# Substitutions in a minibinder against glutathione peroxidase

The target is glutathione peroxidase: MVFAYTMASQSKTSVHDFVVKDARGNDVDLSSYKGKVLLIVNVASQCGLTNSNYTELAKLYEKHKDQGLEILAFPCNQFGGQEPGTNEQIVEFACTRFKAEYPIFDKVDVNGNKAAPLYKFLKSCKGGLFGDSIKWNFSKFLVDKNGNVVDRYAPTTSPLSIEKDIKKLLDQD

The starting binder is: QSEEELEKIMKKYKEIMAIELKKKGIDPDSEQFDKIFNVFYKLVRAEGLKGEKEINKFFLDYLKDQ

Computed backbone of the complex, before any changes:
Amino acid sequence: MVFAYTMASQSKTSVHDFVVKDARGNDVDLSSYKGKVLLIVNVASQCGLTNSNYTELAKLYEKHKDQGLEILAFPCNQFGGQEPGTNEQIVEFACTRFKAEYPIFDKVDVNGNKAAPLYKFLKSCKGGLFGDSIKWNFSKFLVDKNGNVVDRYAPTTSPLSIEKDIKKLLDQD
Amino acid sequence: QSEEELEKIMKKYKEIMAIELKKKGIDPDSEQFDKIFNVFYKLVRAEGLKGEKEINKFFLDYLKDQ
Repeated sequence: MVFAYTMASQSKTSVHDFVVKDARGNDVDLSSYKGKVLLIVNVASQCGLTNSNYTELAKLYEKHKDQGLEILAFPCNQFGGQEPGTNEQIVEFACTRFKAEYPIFDKVDVNGNKAAPLYKFLKSCKGGLFGDSIKWNFSKFLVDKNGNVVDRYAPTTSPLSIEKDIKKLLDQD
Repeated sequence: QSEEELEKIMKKYKEIMAIELKKKGIDPDSEQFDKIFNVFYKLVRAEGLKGEKEINKFFLDYLKDQ
């Protein structure tokens, strides 16, 4: 019994092993992103970091999407209540104000007992500066083409400052 | 004045953070500590927090381990 449960929990070793909900509530199997470099970001519409992060995410995506970069945005209301809107309102805000052409998923929790399974996995792979909890809006995880979590960035790390690391992973075969 | 008041508050919380993180094995003189405090400081400014009550609440949430 214990060995079977332990073996099952250890079988999830890749971002590609997860299913998430898109903004319309449909399942998205992240195995569909095999071969892409992923930047996974928890986002908010009413944060002091919102304008700079969304602006730079759009620049990164425009520059590298055709080379295999994908940005996976997960709205989260756990930090200051700064993402109170519906999925529709969130997508409209990001798309019309900031040209967010990458996927924006269903709103999730990233900390606590109700944290999305994907975020429990991401935090287990890469801790923050201290402890594993997500510390604010616009925390970032970088994932290679094989679904391995290779790095984690604080909210205050600008998206464009990650570009060198992204390019390195894009150049891997 | 408000900038000077903010700097006094942030100096206070840097000292408190040093004490709390030392309990968790983080040396207050380390590059790691400097990075943790710098992220906190930048978030306080990015969110426009100016009052000690707001900053205290944010500080507690920032250090919370979940």

Every structure and binding effect described here is computed rather than measured.

## Ile36 to Met

Binder Ile36, in helix 2, rests against target Leu129 and Phe130. Should Ile36 to Met be considered a gain-of-binding substitution?

No, it is predicted to lose binding, so the starting design remains the baseline. Methionine reaches the same two residues, while target Phe130 gains binder Ile26 as a neighbour and loses Tyr62. Stiffer, branched isoleucine may fit this hydrophobic patch better.

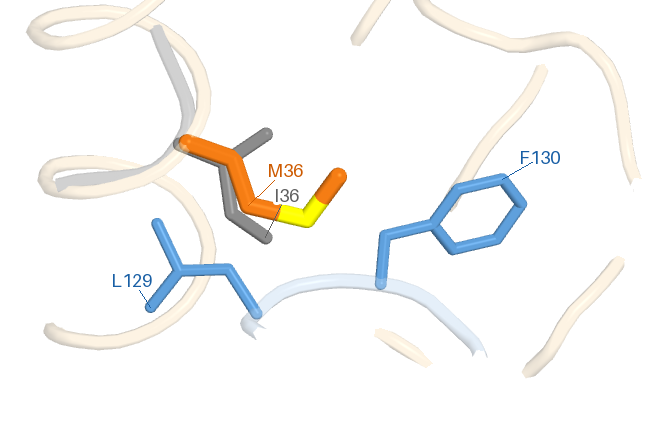
Ile36 to Met, with the old side chain gray, the new one orange, and target Leu129 and Phe130 blue. Dashes in these pictures mark polar contacts in a single prediction; some don't hold up in repeat predictions, and the text doesn't count them.

## Lys42 to Leu and Asp65 to Arg

Binder Lys42, in helix 2, lies against target Thr156, and loop residue Asp65 grazes target Gly131, Asp132 and Ser133. Do Lys42 to Leu and Asp65 to Arg make a poorer binder than the baseline?

Yes, a far poorer one is predicted, with no reliable placement on the target. Both substitutions alter charge, and either could be responsible.

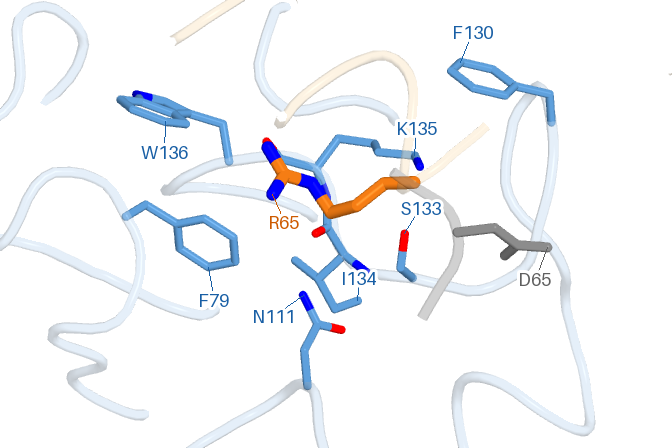
Asp65 to Arg, laid onto the earlier pose, near target Phe130, Ser133, Lys135 and Trp136.

## Glu47 to Gly

Binder Glu47, in helix 2, hydrogen-bonds to target Gln82, Trp136 and the Gly48 backbone, and also leans on that tryptophan. Does Glu47 to Gly gain or lose affinity?

It loses a great deal of predicted affinity, and its pose is uncertain. Glycine has no side chain to make those bonds and may also loosen the helix.

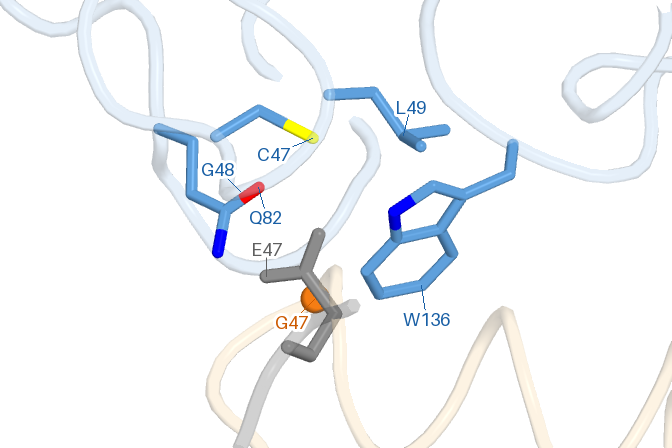
Glu47 to Gly beside target Gly48, Gln82 and Trp136.

## Ala46 to Ile and Phe58 to Pro

Binder Ala46, in helix 2, touches target Leu49, while Phe58, in helix 3, meets target Trp136. How do Ala46 to Ile and Phe58 to Pro affect binding?

Very unfavourably: modelled binding suffers, and no convincing complex forms. Proline probably disrupts the helix and isoleucine may crowd Leu49, but their effects cannot be separated.

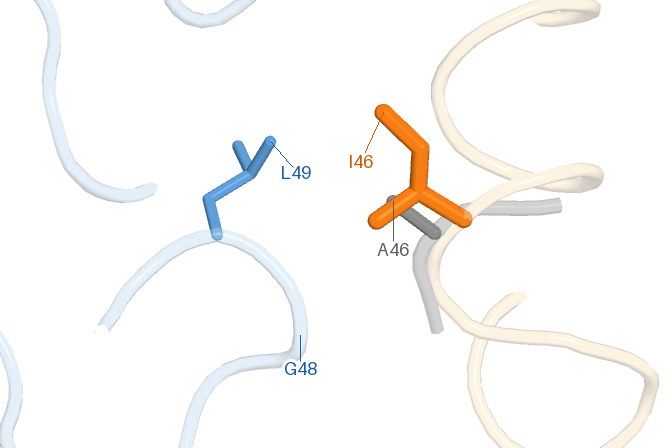
Ala46 to Ile beside target Gly48 and Leu49.

## Val39 to Glu and Ile55 to Ala

Binder Val39, in helix 2, contacts target Leu129 and Ala154, whereas Ile55, in helix 3, has no lasting target contact. Should Val39 to Glu with Ile55 to Ala count as a gain of binding?

Yes, the design gains predicted binding and becomes the baseline. Glu39 settles against target Thr156, hydrogen-bonding to its side chain and backbone, a plausible source of the gain. The pose shifts: binder Leu43 reaches target Leu49, and binder Asp61 and Tyr62 reach target Trp136. Meanwhile Glu47 lets go of Trp136, and Tyr62 leaves target Phe130.

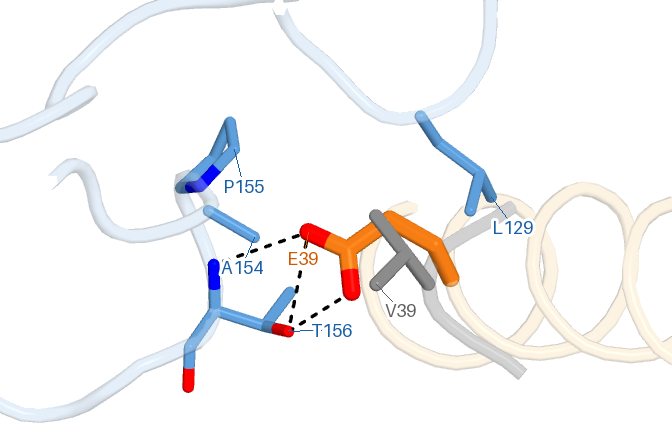
Val39 to Glu beside target Leu129, Ala154, Pro155 and Thr156.

## Lys35 to Ile and Leu43 to Ile

In binder helix 2, Lys35 touches target Leu129, and Leu43 sits among target Leu49, Trp136 and Thr156. Is the design with Lys35 to Ile and Leu43 to Ile a poorer binder?

Yes, it is computed to be much poorer and lacks a dependable pose. Isoleucine branches close to the backbone, which may suit the helix or the space around position 43 less well.

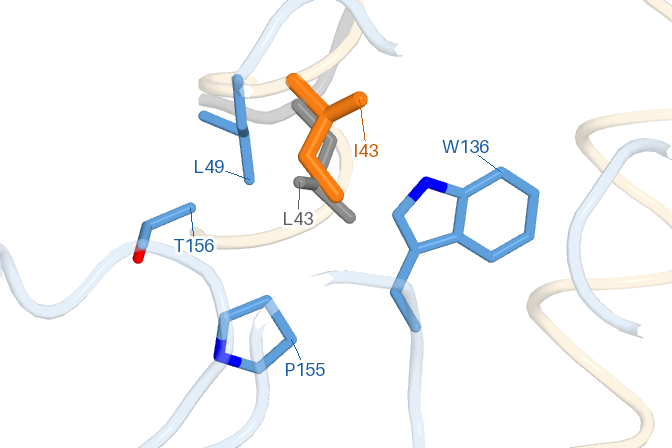
Leu43 to Ile, laid onto the earlier pose, beside target Leu49, Trp136 and Thr156.

## Gln32 to Glu and Ala46 to Glu

In binder helix 2, Gln32 brushes target Leu129 and Phe130, and Ala46 nestles against target Gly48 and Leu49. Do Gln32 to Glu and Ala46 to Glu raise or lower affinity?

They lower predicted affinity sharply, leaving the binder's position unresolved. Both put negative charge near hydrophobic side chains, where shedding water is probably costly.

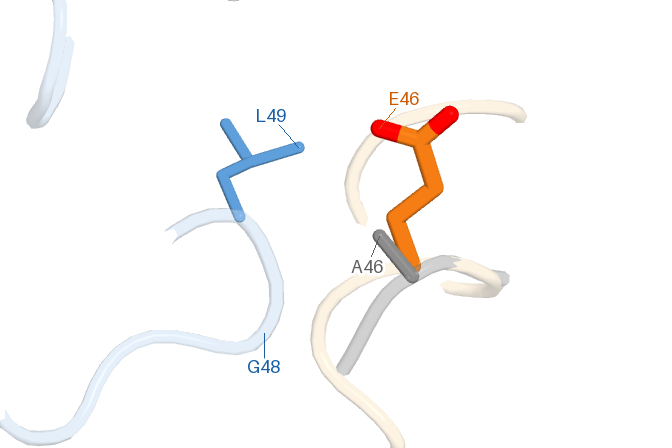
Ala46 to Glu beside target Gly48 and Leu49.

## Asp61 to Glu, Leu63 to Met and Gln66 to Asp

In binder helix 3, Asp61 contacts target Trp136 and Leu63 has no consistent partner; terminal Gln66 skims target Phe130 and Lys135. What is the effect of Asp61 to Glu, Leu63 to Met and Gln66 to Asp?

It is favourable: predicted binding improves, and all three enter the baseline. In a shifted pose, Asp66 forms a salt bridge with target Lys123, hydrogen-bonds to the target's Gly112 backbone and touches its Asn111 and Ser133. Binder Met63 and Leu21 meet target Phe130, while Glu61 makes only glancing contact. The new charge pair is an attractive explanation, though it is not tested alone.

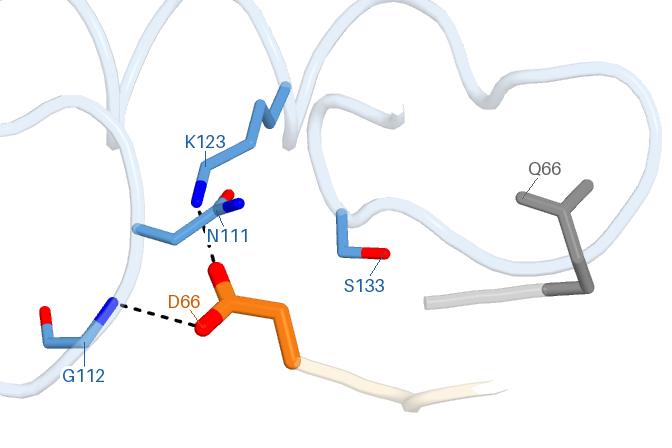
Gln66 to Asp, with the old binder laid onto the new pose, beside target Asn111, Gly112, Lys123 and Ser133.

## Ala55 to Ile

Binder Ala55, in helix 3, makes no sustained contact with the target. Should Ala55 to Ile be considered a gain of binding?

Yes, it gains modelled binding and joins the baseline. Isoleucine also stays off the target, so contacts do not explain this; it may support the binder's fold. The result suggests that Glu39 drove the earlier paired gain.

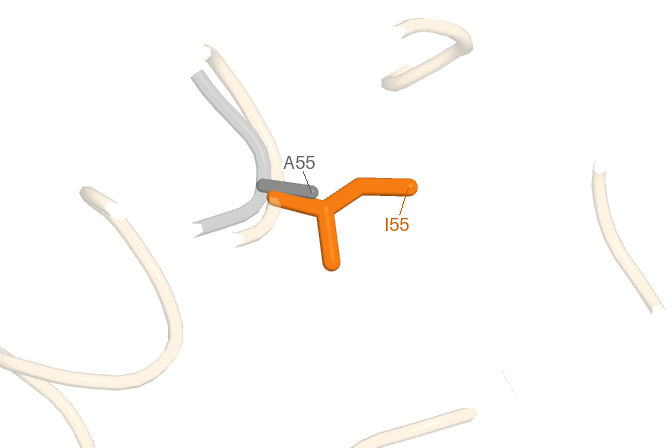
Ala55 to Ile, with no target residue close enough to draw.

## Lys35 to Asp and Glu47 to Asn

Binder Lys35 now only grazes target Leu129, while Glu47 again bonds to target Gly48, Gln82 and Trp136. Do Lys35 to Asp and Glu47 to Asn give a poorer binder?

Yes, a far poorer one by prediction. Asp35 remains marginal. Asn47 keeps the Gln82 bond and touches Trp136, but no longer bonds to it or Gly48, probably being too short. The charge reversal at 35 may also contribute.

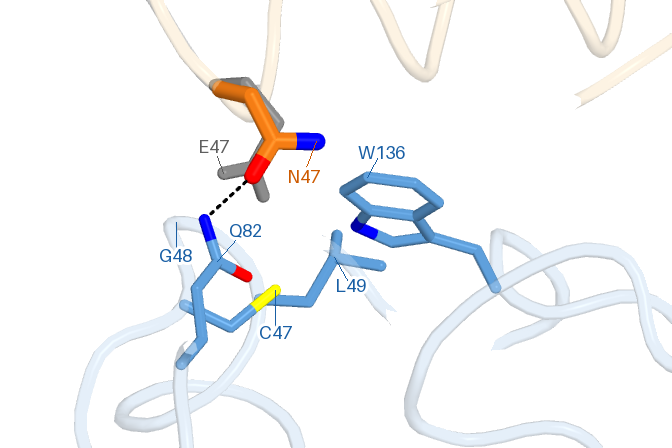
Glu47 to Asn beside target Gly48, Gln82 and Trp136.

## Tyr62 to Phe and Met63 to Leu

In binder helix 3, Tyr62 and Met63 both touch target Phe130, and Tyr62 also contacts target Lys135, with a backbone hydrogen bond. Is affinity gained or lost with Tyr62 to Phe and Met63 to Leu?

Neither; computed affinity is about unchanged, and the baseline stays. These contacts all persist, suggesting that similar hydrophobic side chains serve equally well.

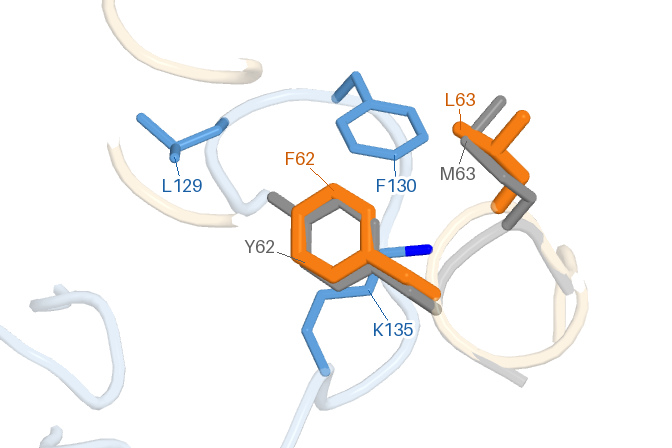
Tyr62 to Phe and Met63 to Leu beside target Leu129, Phe130 and Lys135.

## Glu47 to Asp, Glu61 to Asn and Asp66 to Ser

Binder Glu47 bonds to target Gly48, Gln82 and Trp136, Glu61 brushes target Gln78, Phe79 and Trp136, and Asp66 pairs with target Lys123. How does binding respond to Glu47 to Asp, Glu61 to Asn and Asp66 to Ser?

Unfavourably: predicted binding suffers greatly. Asp47 keeps Gly48 and Gln82 but loses Trp136, Asn61 rests on Phe79, and Ser66 forfeits the salt bridge. Binder Glu39 also loses its bond to the target's Thr156 backbone. Shorter reach at 47 and lost charge at 66 may both matter.

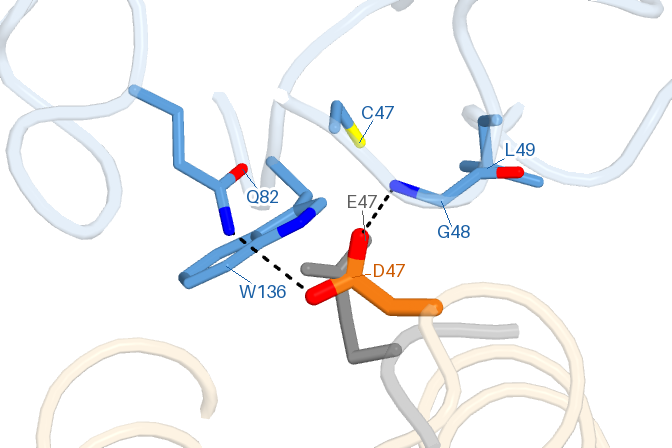
Glu47 to Asp beside target Gly48, Gln82 and Trp136.

## Ile36 to Asp, Leu43 to Trp and Lys64 to Tyr

Binder Ile36 contacts target Leu129 and Phe130, Leu43 contacts target Trp136 and Thr156, and the backbone of loop residue Lys64 bonds to target Ser133 and Lys135. Do Ile36 to Asp, Leu43 to Trp and Lys64 to Tyr amount to a gain of binding?

No, a large loss is predicted, without a trustworthy pose. Charge against a hydrophobic patch and excess bulk at 43 are both plausible causes.

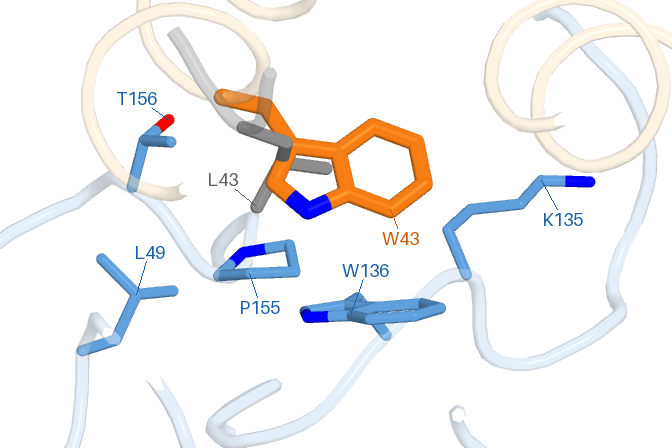
Leu43 to Trp beside target Trp136, Pro155 and Thr156.

## Tyr62 to Phe

Binder Tyr62 lies against target Phe130 and Lys135. Does Tyr62 to Phe alone make a poorer binder?

No, it is modelled as roughly equivalent, and the baseline keeps tyrosine. Phenylalanine preserves both contacts and the backbone bond to Lys135, so the hydroxyl appears dispensable.

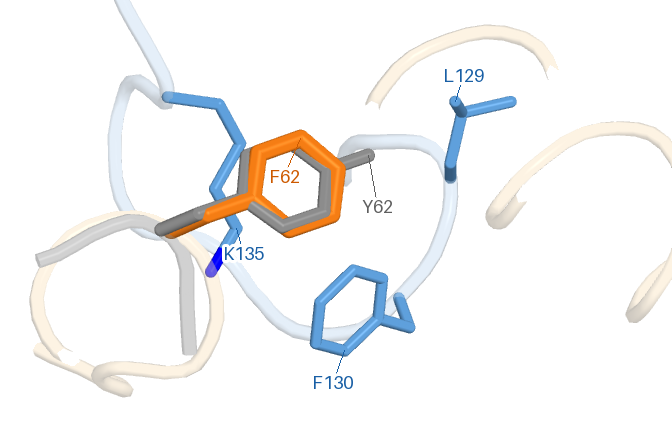
Tyr62 to Phe beside target Leu129, Phe130 and Lys135.

## Leu43 to Ile, Glu47 to Ala and Phe58 to Ile

Binder Leu43, Glu47 and Phe58 all press against target Trp136. Does a design with Leu43 to Ile, Glu47 to Ala and Phe58 to Ile gain or lose affinity?

It loses predicted affinity. Both isoleucines still reach Trp136, and position 43 trades target Thr156 for Pro155, but Ala47 holds on to nothing. The missing glutamate bonds probably matter, although the contacts do not explain why this loss is milder than in other designs replacing Glu47.

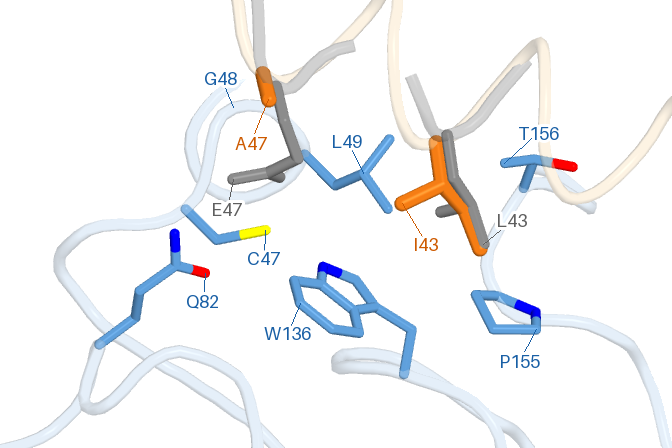
Leu43 to Ile and Glu47 to Ala beside target Gly48, Gln82, Trp136 and Pro155.

## Ala46 to Glu

Binder Ala46 touches target Leu49. What does Ala46 to Glu do to binding on its own?

Its effect is unfavourable: computed binding suffers. Glu46 still meets Leu49 but gains no polar partner, so its charge probably brings a cost with no compensation.

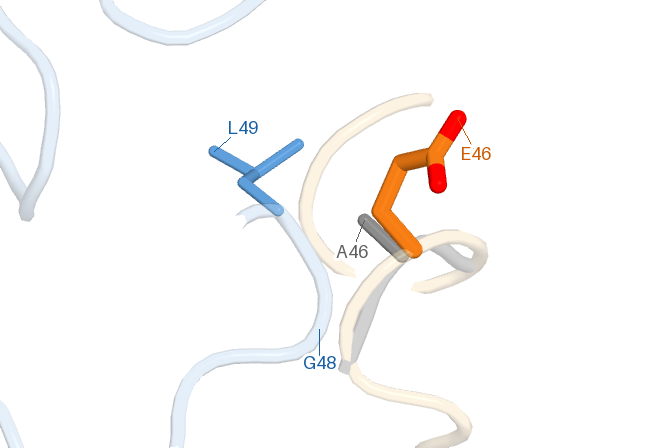
Ala46 to Glu beside target Gly48 and Leu49.

## Glu47 to Ala and Asp66 to Gln

Binder Glu47 bonds to target Gly48, Gln82 and Trp136, and Asp66 to target Gly112 and Lys123. Should Glu47 to Ala with Asp66 to Gln be considered a gain-of-binding design?

No, predicted binding falls steeply, and no clear pose emerges. Removing both carboxylates probably releases two separate polar anchors at once.

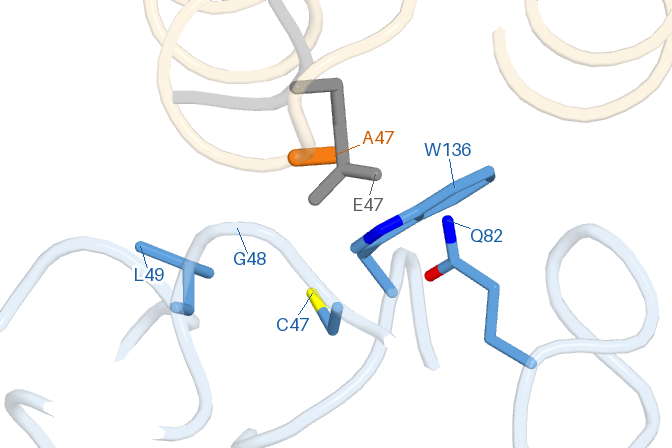
Glu47 to Ala beside target Gly48, Gln82 and Trp136.

## Leu43 to Phe and Glu61 to Arg

Binder Leu43 sits against target Trp136 and Thr156, while Glu61 skims target Gln78, Phe79 and Trp136. Is the design with Leu43 to Phe and Glu61 to Arg a poorer binder?

Yes, it is expected to be far poorer. Phe43 adds target Pro155 and Arg61 settles on Trp136, but binder Glu39 loses its whole hold on Thr156. The larger ring may displace the glutamate, though arginine could share responsibility.

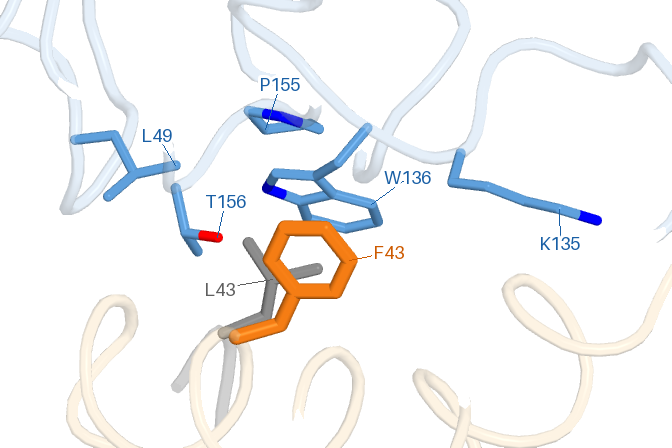
Leu43 to Phe beside target Trp136, Pro155 and Thr156.

## Glu47 to Gln

Binder Glu47 accepts hydrogen bonds from target Gly48, Gln82 and Trp136. Does Glu47 to Gln gain or lose affinity?

It loses much of its predicted affinity. Glutamine still touches and bonds to Trp136, but loses Gly48 and Gln82. Since its length is nearly the same, the site appears to need the carboxylate, whose oxygens both accept hydrogen bonds.

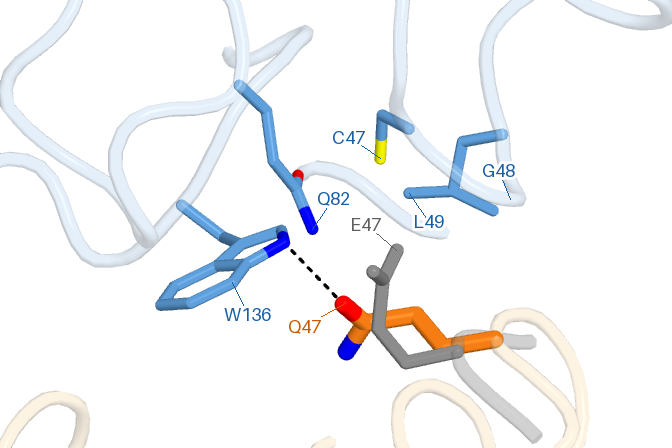
Glu47 to Gln beside target Gly48, Gln82 and Trp136.

## What the target wants from a binder

The best design carries Val39 to Glu, Asp61 to Glu, Leu63 to Met and Gln66 to Asp, with Ile55 restored. It is predicted to bind far better than the start, through a confidently modelled interface.

Its sequence is: QSEEELEKIMKKYKEIMAIELKKKGIDPDSEQFDKIFNEFYKLVRAEGLKGEKEINKFFLEYMKDD

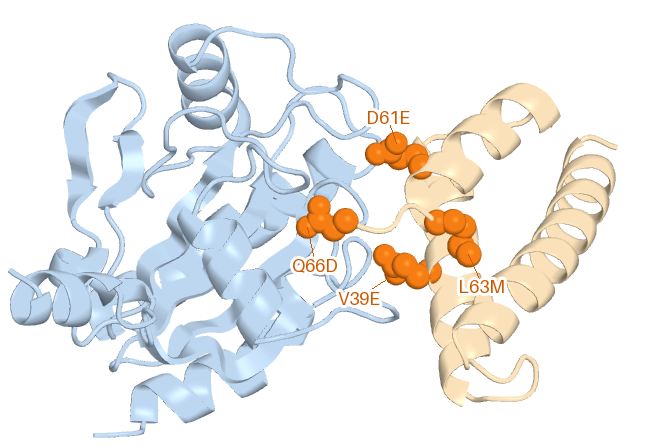
The whole final complex, with the target pale blue, the binder pale orange and side chains that differ from the start as orange spheres.

The predictions favor acidic side chains where the target offers polar partners. Binder Glu47, facing target Gly48, Gln82 and Trp136, has the strongest support, since every design replacing it fares worse. Binder Glu39 at target Thr156 and binder Asp66 at target Lys123 also appear valuable, though that evidence comes from combined substitutions.

Elsewhere they favor hydrophobic binder residues of fitting size: Ile36 against target Leu129 and Phe130, Leu43 and Phe58 against target Trp136, small Ala46 against target Leu49, and Ile55 away from the interface. Binder position 62 accepts tyrosine or phenylalanine, and 63 appears to accept methionine or leucine. The predictions argue against shortening or neutralising Glu47 and against unpartnered charge beside hydrophobic patches. More tentatively, they disfavor bulk or branching near the backbone at 43, and proline in helix 3.